The target is a YchJ family protein from an unclassified Lentimicrobium, possibly a single domain of it. Its site combines a helical face, rich in aromatic and basic side chains, with strands and a loop that carry several acidic ones.

Target sequence: MIEYCPCGNNKVYEECCKPFIDKKEYPDTAEELMRSRYTAFTLGKVDYIINTHIEKIRPVKERKKMQRWMNSIEWLGLSIVKTEAGQANDEIGMVEFRAIYIEDGYTEALHEQSNFEKIDGKWYYVSGTHLQNDKVYLKY

The binder is an antibody Fv, with its heavy chain (HC) and light chain (LC) each numbered sequentially. Residues without a chain label belong to the target.

Starting design: VH: EVQLQQSGAELVKPGASVKLSCTASGFTFTFSSVHWVKQRPEQGLEWIGRISPYLGIARYDPKFQGKATITADTSSNSAYLQVSSLTSEDTAVYYCARRNPGDIDLDYWGQGTSVTVSS VL: DIQMTQTTSSLSASLGDRVTISCRASQDISNSLNWYQQKPDGTVKLLIYYANNLQSGVPSRFSGSGSGTDYSLTISNLEQEDVATYFCQQTQSYPKTFGGGTKLEIK

Backbone model:
């Protein structure tokens, strides 16, 4: 049982991302969705990841392969760089973040600007633009 | 049937660039890694690099940093290798190969694409 | 980088023979080693992964052995279809380097 939420919010998991992943609550902001998706990646919660994609990009036919891939990745941390819009009363939002993970025995870095849309009161992941990786991630 | 289909042979001039494609049929690349391997005439195999298509992150052998660029397009189920500033040493057959999540092997290989750099 | 050495570049044998192809790593690779077969037409197939595991669909006359820095591929009851070049590859660390290859011919 994990105690602190993997998303790095300095909150216990049960008070941070767990209510979203368990579908007891919905994220109010794009950042909350993004943090809950990161946490779901760390916990291997494949259905949460699939169902939080906007419908047209939802990888429903790839569930088993996605689960296997998610199980092969070890996430080491998340840092939010900035957000643009994505508040409770917005309809669109962007979250820029850095994440560190291990794949194939190597530490890798992901620096992405993720776009989100709110549809029928719920936030969804739409797309992401990768920014060039650099050595800044070495301190994690 | 699982297949990796690579683009056709290329005859290119020194100094140019070439972009090779690798398209999966019978499976999707999204959650596999795609590797590129170079084989010069009468030489062994050289690992160029790989990409994780869902995350879009590539890693290269240092010898190919700046020479090779690996990309993927999950919507077309394709991966690409661009080789820039071509010289005679880039004349080779280039293979793509996949690695399944959780495995450490390259279980399926494309047929290879021959690139000839001529003056 | 981890260097992979196949000191035998060419090997001749007769049908039915048992042949062994050697591969040595410049450092311990903890069984993170694959064997590939490249047919004369350029077709490449995975034979053995993690030093001694037979890939699905590969005949049982192929086997792998070794540990640490020294590894071998063994082909028992050599058949005409086994004419190929055999490559080892270490998968311990990037870059995932290959050996120079061993060309097997039937005499």
């Amino acid at each position: 049982m994990i105690e602190y939420c993997p998303c790095g919010n300095n909150k216990v998991y049960e008070e941070c991302c767990k209510p979203f992943i368990d579908k007891k609550e919905y994220p109010d902001t794009a950042e909350e969705l993004m943090r809950s998706r990161y946490t779901a990646f760390t916990l291997g919660k494949v259905d949460y990841i699939i169902n939080t994609h906007i419908e047209k990009i939802r990888p429903v036919k790839e569930r088993k392969k996605m689960q296997r891939w998610m199980n092969s990745i070890e996430w080491l941390g998340l840092s939010i760089v900035k957000t643009e819009a994505g508040q409770a009363n917005d309809e669109i939002g962007m979250v820029e973040f850095r994440a560190i993970y291990i794949e194939d025995g190597y530490t890798e870095a992901l620096h992405e600007q993720s776009n989100f849309e709110k549809i029928d009161g719920k936030w969804y992941y739409v797309s992401g633009t990768h920014l060039q990786n650099d050595k800044v991630y070495l301190k994690y | 049937e699982v297949q990796l289909q690579q683009s056709g042979a290329e005859l290119v001039k020194p100094g140019a660039s070439v972009k090779l494609s690798c398209t999966a049929s019978g499976f999707t690349f999204t959650f596999s890694s795609v590797h590129w391997v170079k084989q010069r005439p009468e030489q062994g195999l050289e690992w160029i690099g790989r990409i994780s298509p869902y995350l879009g992150i590539a890693r290269y052998d240092p010898k190919f940093q700046g020479k090779a660029t690996i990309t993927a397009d999950t919507s077309s189920n394709s991966a690409y290798l661009q080789v820039s500033s071509l010289t005679s040493e880039d004349t080779a057959v280039y293979y793509c190969a996949r690695r399944n999540p959780g495995d450490i092997d390259l279980d399926y290989w494309g047929q290879g694409t021959s690139v000839t750099v001529s003056s | 980088d981890i260097q992979m050495t196949q000191t035998t570049s060419s090997l001749s044998a007769s049908l039915g023979d048992r042949v062994t192809i050697s591969c040595r790593a410049s450092q311990d690779i903890s069984n993170s080693l694959n064997w590939y077969q490249q047919k004369p037409d350029g077709t490449v197939k995975l034979l053995i992964y993690y030093a001694n595991n037979l890939q699905s669909g590969v005949p049982s006359r192929f086997s792998g052995s070794g540990s640490g820095t020294d590894y071998s591929l063994t082909i028992s009851n050599l058949e005409q279809e086994d004419v190929a070049t055999y490559f080892c590859q270490q998968t311990q660390s990037y870059p995932k380097t290959f050996g120079g290859g061993t060309k097997l011919e039937i005499k």

All structures and binding changes here are computed predictions, and none has been checked by measurement.

## Variant 1: HC L55M

In CDR-H2, HC L55 rests against W69, W75 and Y101, and its backbone hydrogen-bonds to H130. With methionine, the design is predicted to bind more weakly. The variant has no reliable pose, but this aromatic cluster may prefer a compact, branched side chain to a flexible one.

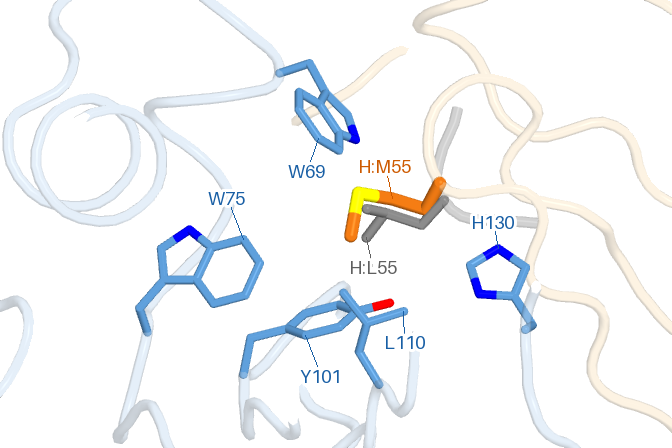
HC L55M beside W69, W75 and Y101, with the old side chain gray, the new one orange and target residues blue. The close-ups each come from a single predicted structure, whose polar contacts are dashed; the discussion ignores those that don't recur across predictions.

## Variant 2: HC F31N

HC F31, in CDR-H1, lies against P59, E62, K65, M66 and W69. Predicted binding is much weaker after this swap. The variant cannot be placed with confidence; a small, polar asparagine probably fails to cover the surface that the ring does.

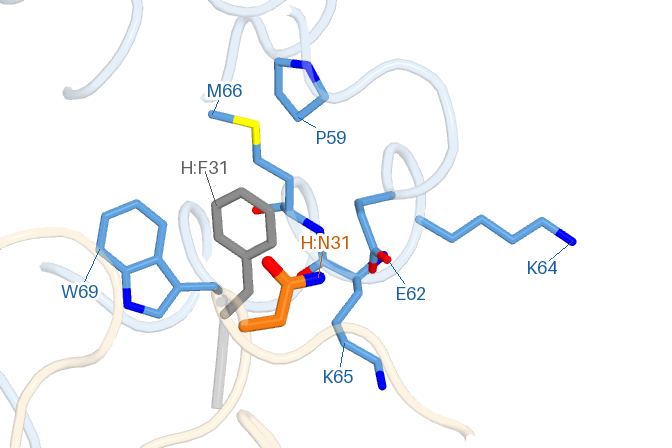
HC F31N overlaid on the earlier pose, near P59, M66 and W69.

## Variant 3: HC T28E, F31L and S32P

Within CDR-H1, HC T28 hydrogen-bonds to E62, HC F31 sits on the patch around M66, and HC S32 has no lasting contact. This variant is predicted to bind more weakly, and its pose is uncertain. Repulsion from E62, the missing ring or a proline-distorted loop could each contribute.

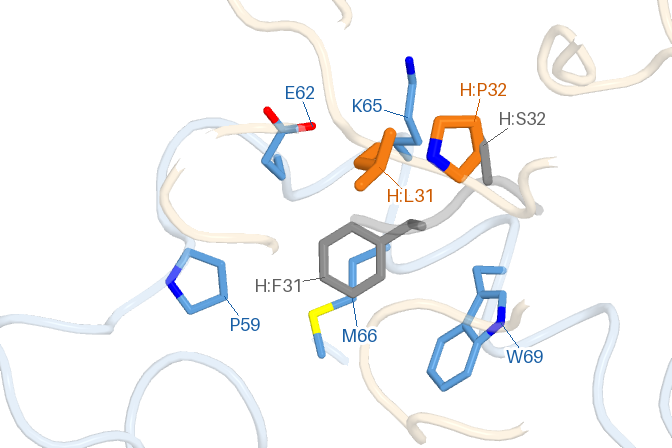
HC F31L and S32P overlaid on the earlier pose, near E62, K65 and W69.

## Variant 4: HC Y54P, R98H and R99Y

HC Y54, in CDR-H2, contacts F41, M66 and W69 and hydrogen-bonds to H53. In CDR-H3, HC R99 forms a salt bridge with D104, while HC R98 has no steady partner. The swaps together give much weaker predicted binding and no dependable pose. Losing both aromatic packing and a charge pair is a plausible cause.

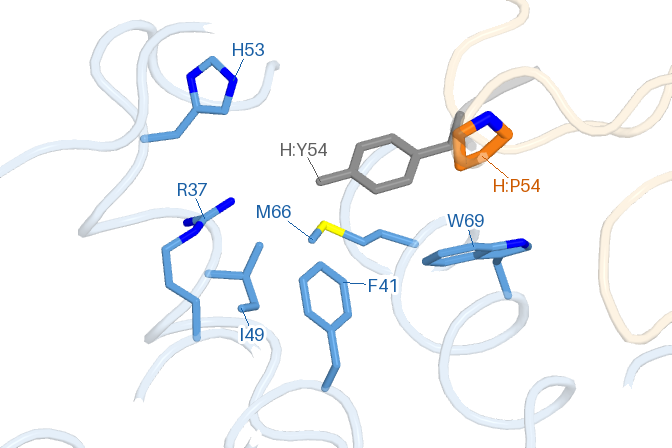
HC Y54P with F41, H53, M66 and W69.

## Variant 5: HC T28W, F31D and R59W

HC T28 bonds to E62, and HC F31 covers the helical face. HC R59, in CDR-H2, leans on Y106, hydrogen-bonds to the T107 backbone and pairs with E108. The design is expected to bind much more weakly. Its pose is unresolved, but aspartate seems ill suited to a largely nonpolar patch, and tryptophan cannot replace arginine's charge.

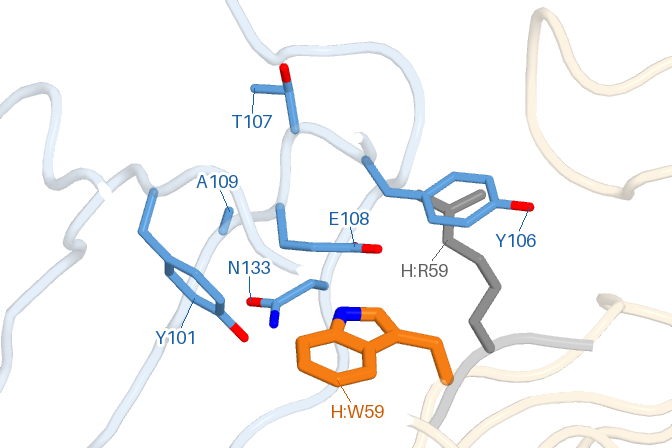
HC R59W with Y106, T107 and E108.

## Variant 6: HC F31Y, HC S52V and LC Y94K

Besides the HC F31 ring, this changes HC S52 in CDR-H2, which grazes W69 and E103, and LC Y94 in CDR-L3, which packs and hydrogen-bonds with D104 and Y106. The prediction is for much weaker binding. No convincing pose emerges. Removing the LC ring may be costly, though its effect cannot be separated from the others.

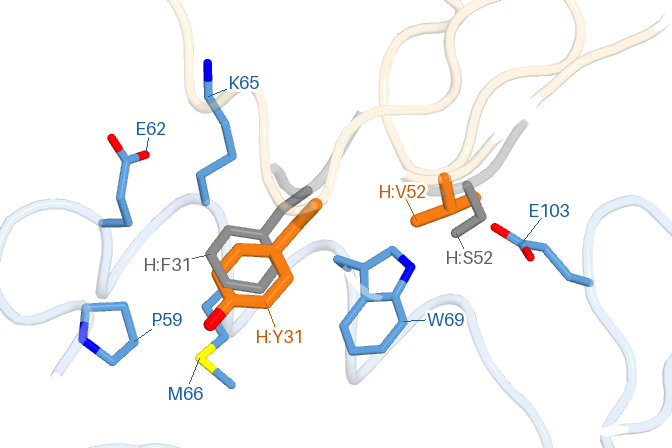
HC F31Y and S52V overlaid on the earlier pose, near M66, W69 and E103.

## Variant 7: HC S32D

HC S32 makes no steady contact with the target. With aspartate there, the design is predicted to bind much more tightly and becomes the best design so far. HC D32 forms a salt bridge with K65, and HC P101 now also meets that lysine, while HC T28 loses its packing on E62. The likely gain comes from giving K65 an oppositely charged partner.

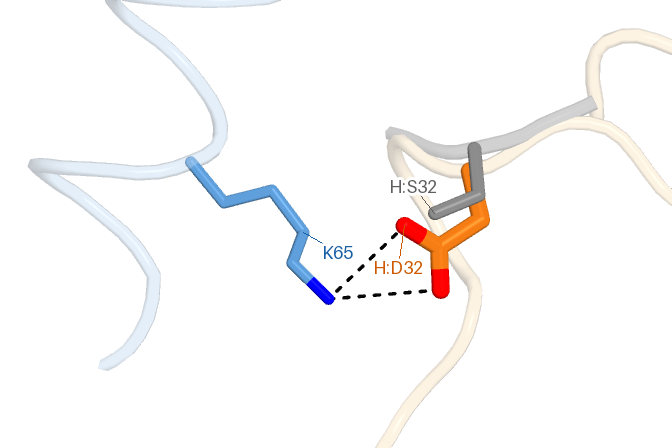
HC S32D with K65.

## Variant 8: HC R99H

Now with HC D32 in place, the swap replaces the arginine that pairs with D104. The variant is predicted to bind more weakly. Histidine only brushes D104, probably being too short and too seldom charged for a salt bridge. HC T28 gains a backbone hydrogen bond to K65, but HC D32 and HC P101 lose their packing there.

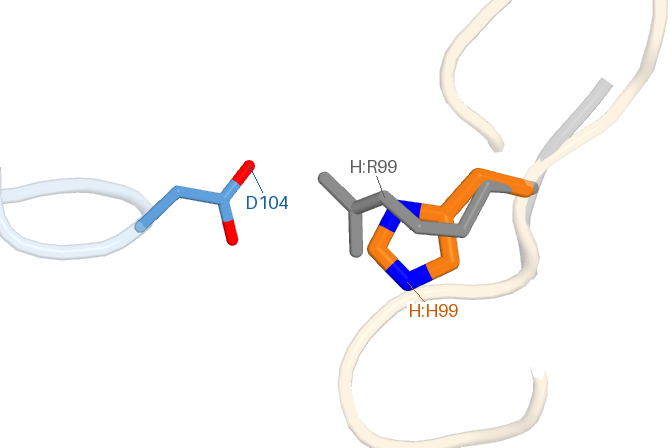
HC R99H with D104.

## Variant 9: HC T28S

HC T28 hydrogen-bonds to E62. Serine leaves predicted binding essentially unchanged, and the swap is not kept. It only skims E62 and K65, suggesting that the hydrogen bond contributes little.

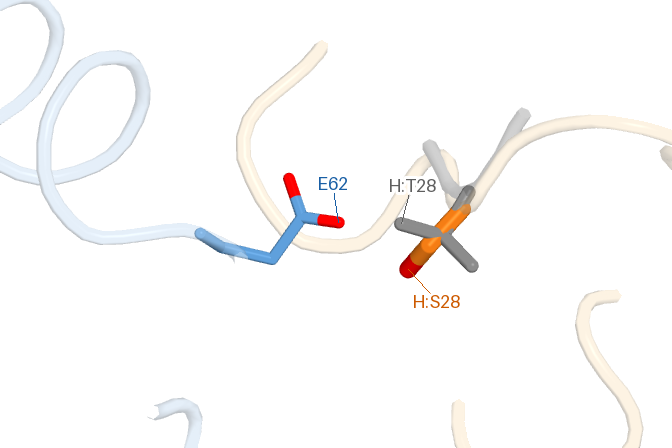
HC T28S with E62.

## Variant 10: HC R50D, HC Y54F and LC S93P

HC R50, in CDR-H2, pairs with E103 and E108. HC Y54 sits among F41, M66 and W69 and bonds to H53, while LC S93, in CDR-L3, has no regular contact. Modelled binding is weaker. HC D50 lies near the like-charged D104, HC F54 keeps F41 and W69 but loses H53 and M66, and LC P93 grazes Y106. HC R59 gains a salt bridge to D104, apparently too little to offset the reversed charge and missing hydroxyl.

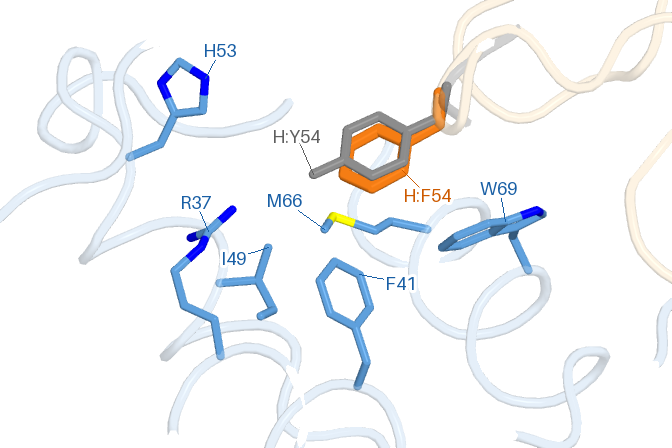
HC Y54F with F41, H53, M66 and W69.

## Variant 11: HC D32V, Y54E and I57Y

HC D32 pairs with K65, HC Y54 occupies the patch around F41, and HC I57, in CDR-H2, touches E108, L110 and H130. This combination is predicted to bind much more weakly, with no trustworthy pose. It removes the K65 charge partner and trades a packed ring for an acid, either of which could hurt.

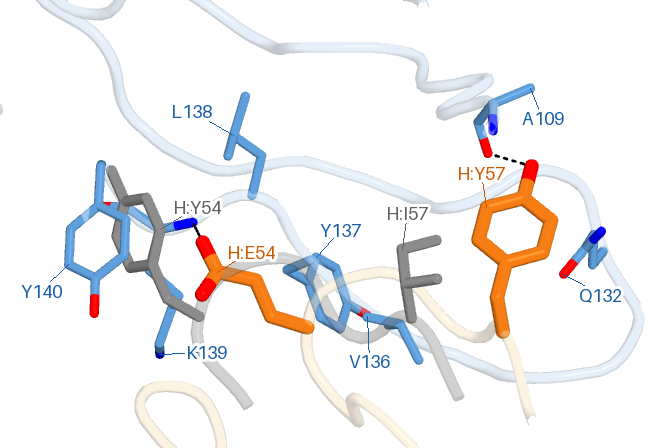
HC Y54E and I57Y with A109, Q132 and Y137.

## Variant 12: HC D32N, HC R59F and LC S93M

HC D32 and HC R59 form salt bridges with K65 and E108 respectively, and LC S93 has no steady partner. Much weaker binding is predicted. The pose is unsettled, but neutralizing both charged side chains is a likely explanation.

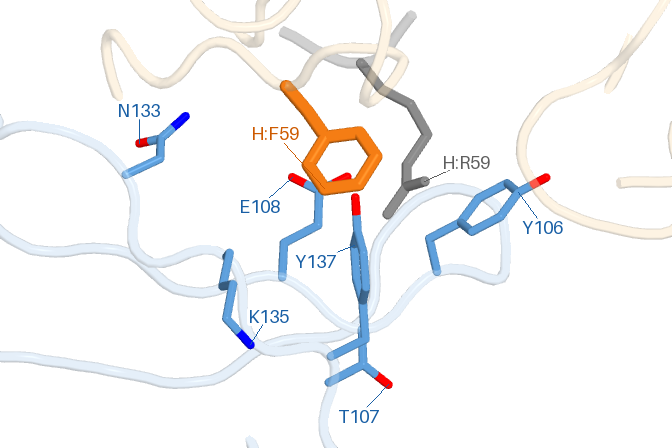
HC R59F with Y106, T107 and E108.

## Variant 13: HC S52L

In the best design so far, HC S52 hydrogen-bonds to E103. The leucine variant is predicted to bind more tightly and is carried forward. Leucine packs against E103, which gains a salt bridge from HC R99 and a hydrogen bond from LC Y94. D104 loses its hydrogen bond to LC Y94 but pairs with LC K96. Better filling and rearranged polar contacts probably outweigh the lost serine bond.

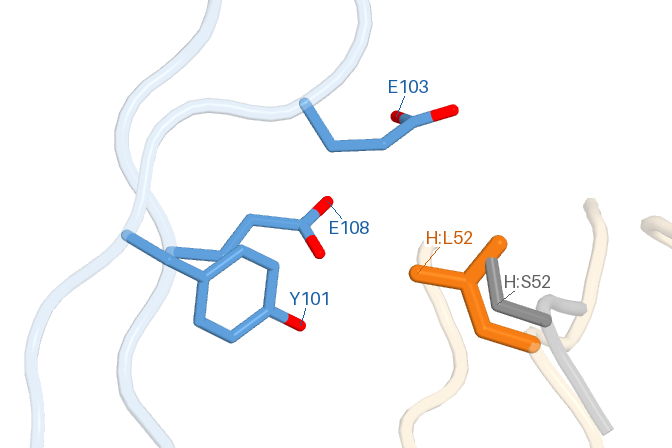
HC S52L with Y101, E103 and E108.

## Variant 14: HC T28S, HC I57V and LC S93A

HC T28 bonds to E62, HC I57 rests on L110, and LC S93 now lies against Y106. With these smaller side chains, the design is predicted to bind more tightly, and all are kept. HC V57 retains L110, while HC S28 and LC A93 touch the target only lightly. These contacts do not explain the gain. HC T28S alone was neutral earlier, but no single swap can be credited here.

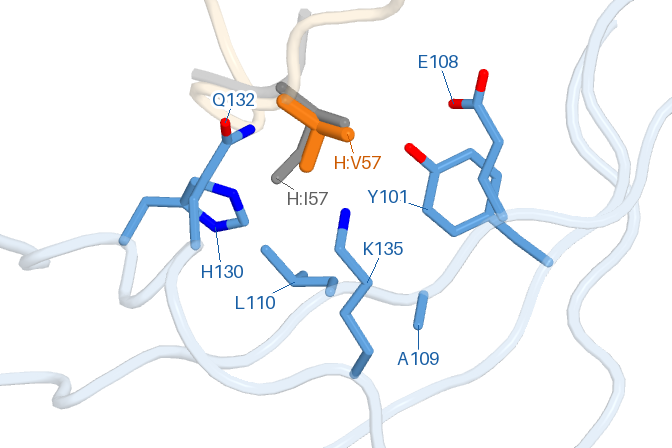
HC I57V with E108, L110 and H130.

## What the target wants

The best design overall is variant 14, carrying HC T28S, S32D, S52L and I57V with LC S93A. It has a confidently modelled interface and is predicted to bind much more tightly than the start.

Final design: VH: EVQLQQSGAELVKPGASVKLSCTASGFSFTFDSVHWVKQRPEQGLEWIGRILPYLGVARYDPKFQGKATITADTSSNSAYLQVSSLTSEDTAVYYCARRNPGDIDLDYWGQGTSVTVSS VL: DIQMTQTTSSLSASLGDRVTISCRASQDISNSLNWYQQKPDGTVKLLIYYANNLQSGVPSRFSGSGSGTDYSLTISNLEQEDVATYFCQQTQAYPKTFGGGTKLEIK

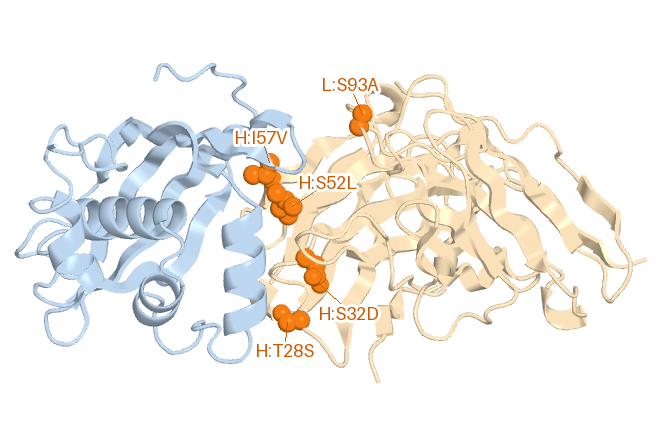
The final complex, with the target pale blue, the binder pale orange and side chains changed from the start as orange spheres.

The predictions favor nonpolar packing around W69: phenylalanine at HC 31, leucine at HC 55 and, on less direct evidence, tyrosine at HC 54, whose hydroxyl can reach H53. Leucine at HC 52 fits against Y101 and E103, and valine at HC 57 suffices for L110.

They also favor matched charges. Aspartate at HC 32, facing K65, gives the largest predicted gain from one swap. The acidic E103, D104 and E108 are met by arginines at HC 50, 59 and 99 and by LC K96, with LC Y94 lying on Y106. Of these arginines, only HC R99 is tested alone.

Small side chains serve at HC 28 and LC 93. The predictions argue against stripping out the aromatic rings, neutralizing the salt bridges or placing an acid beside the target's acidic cluster.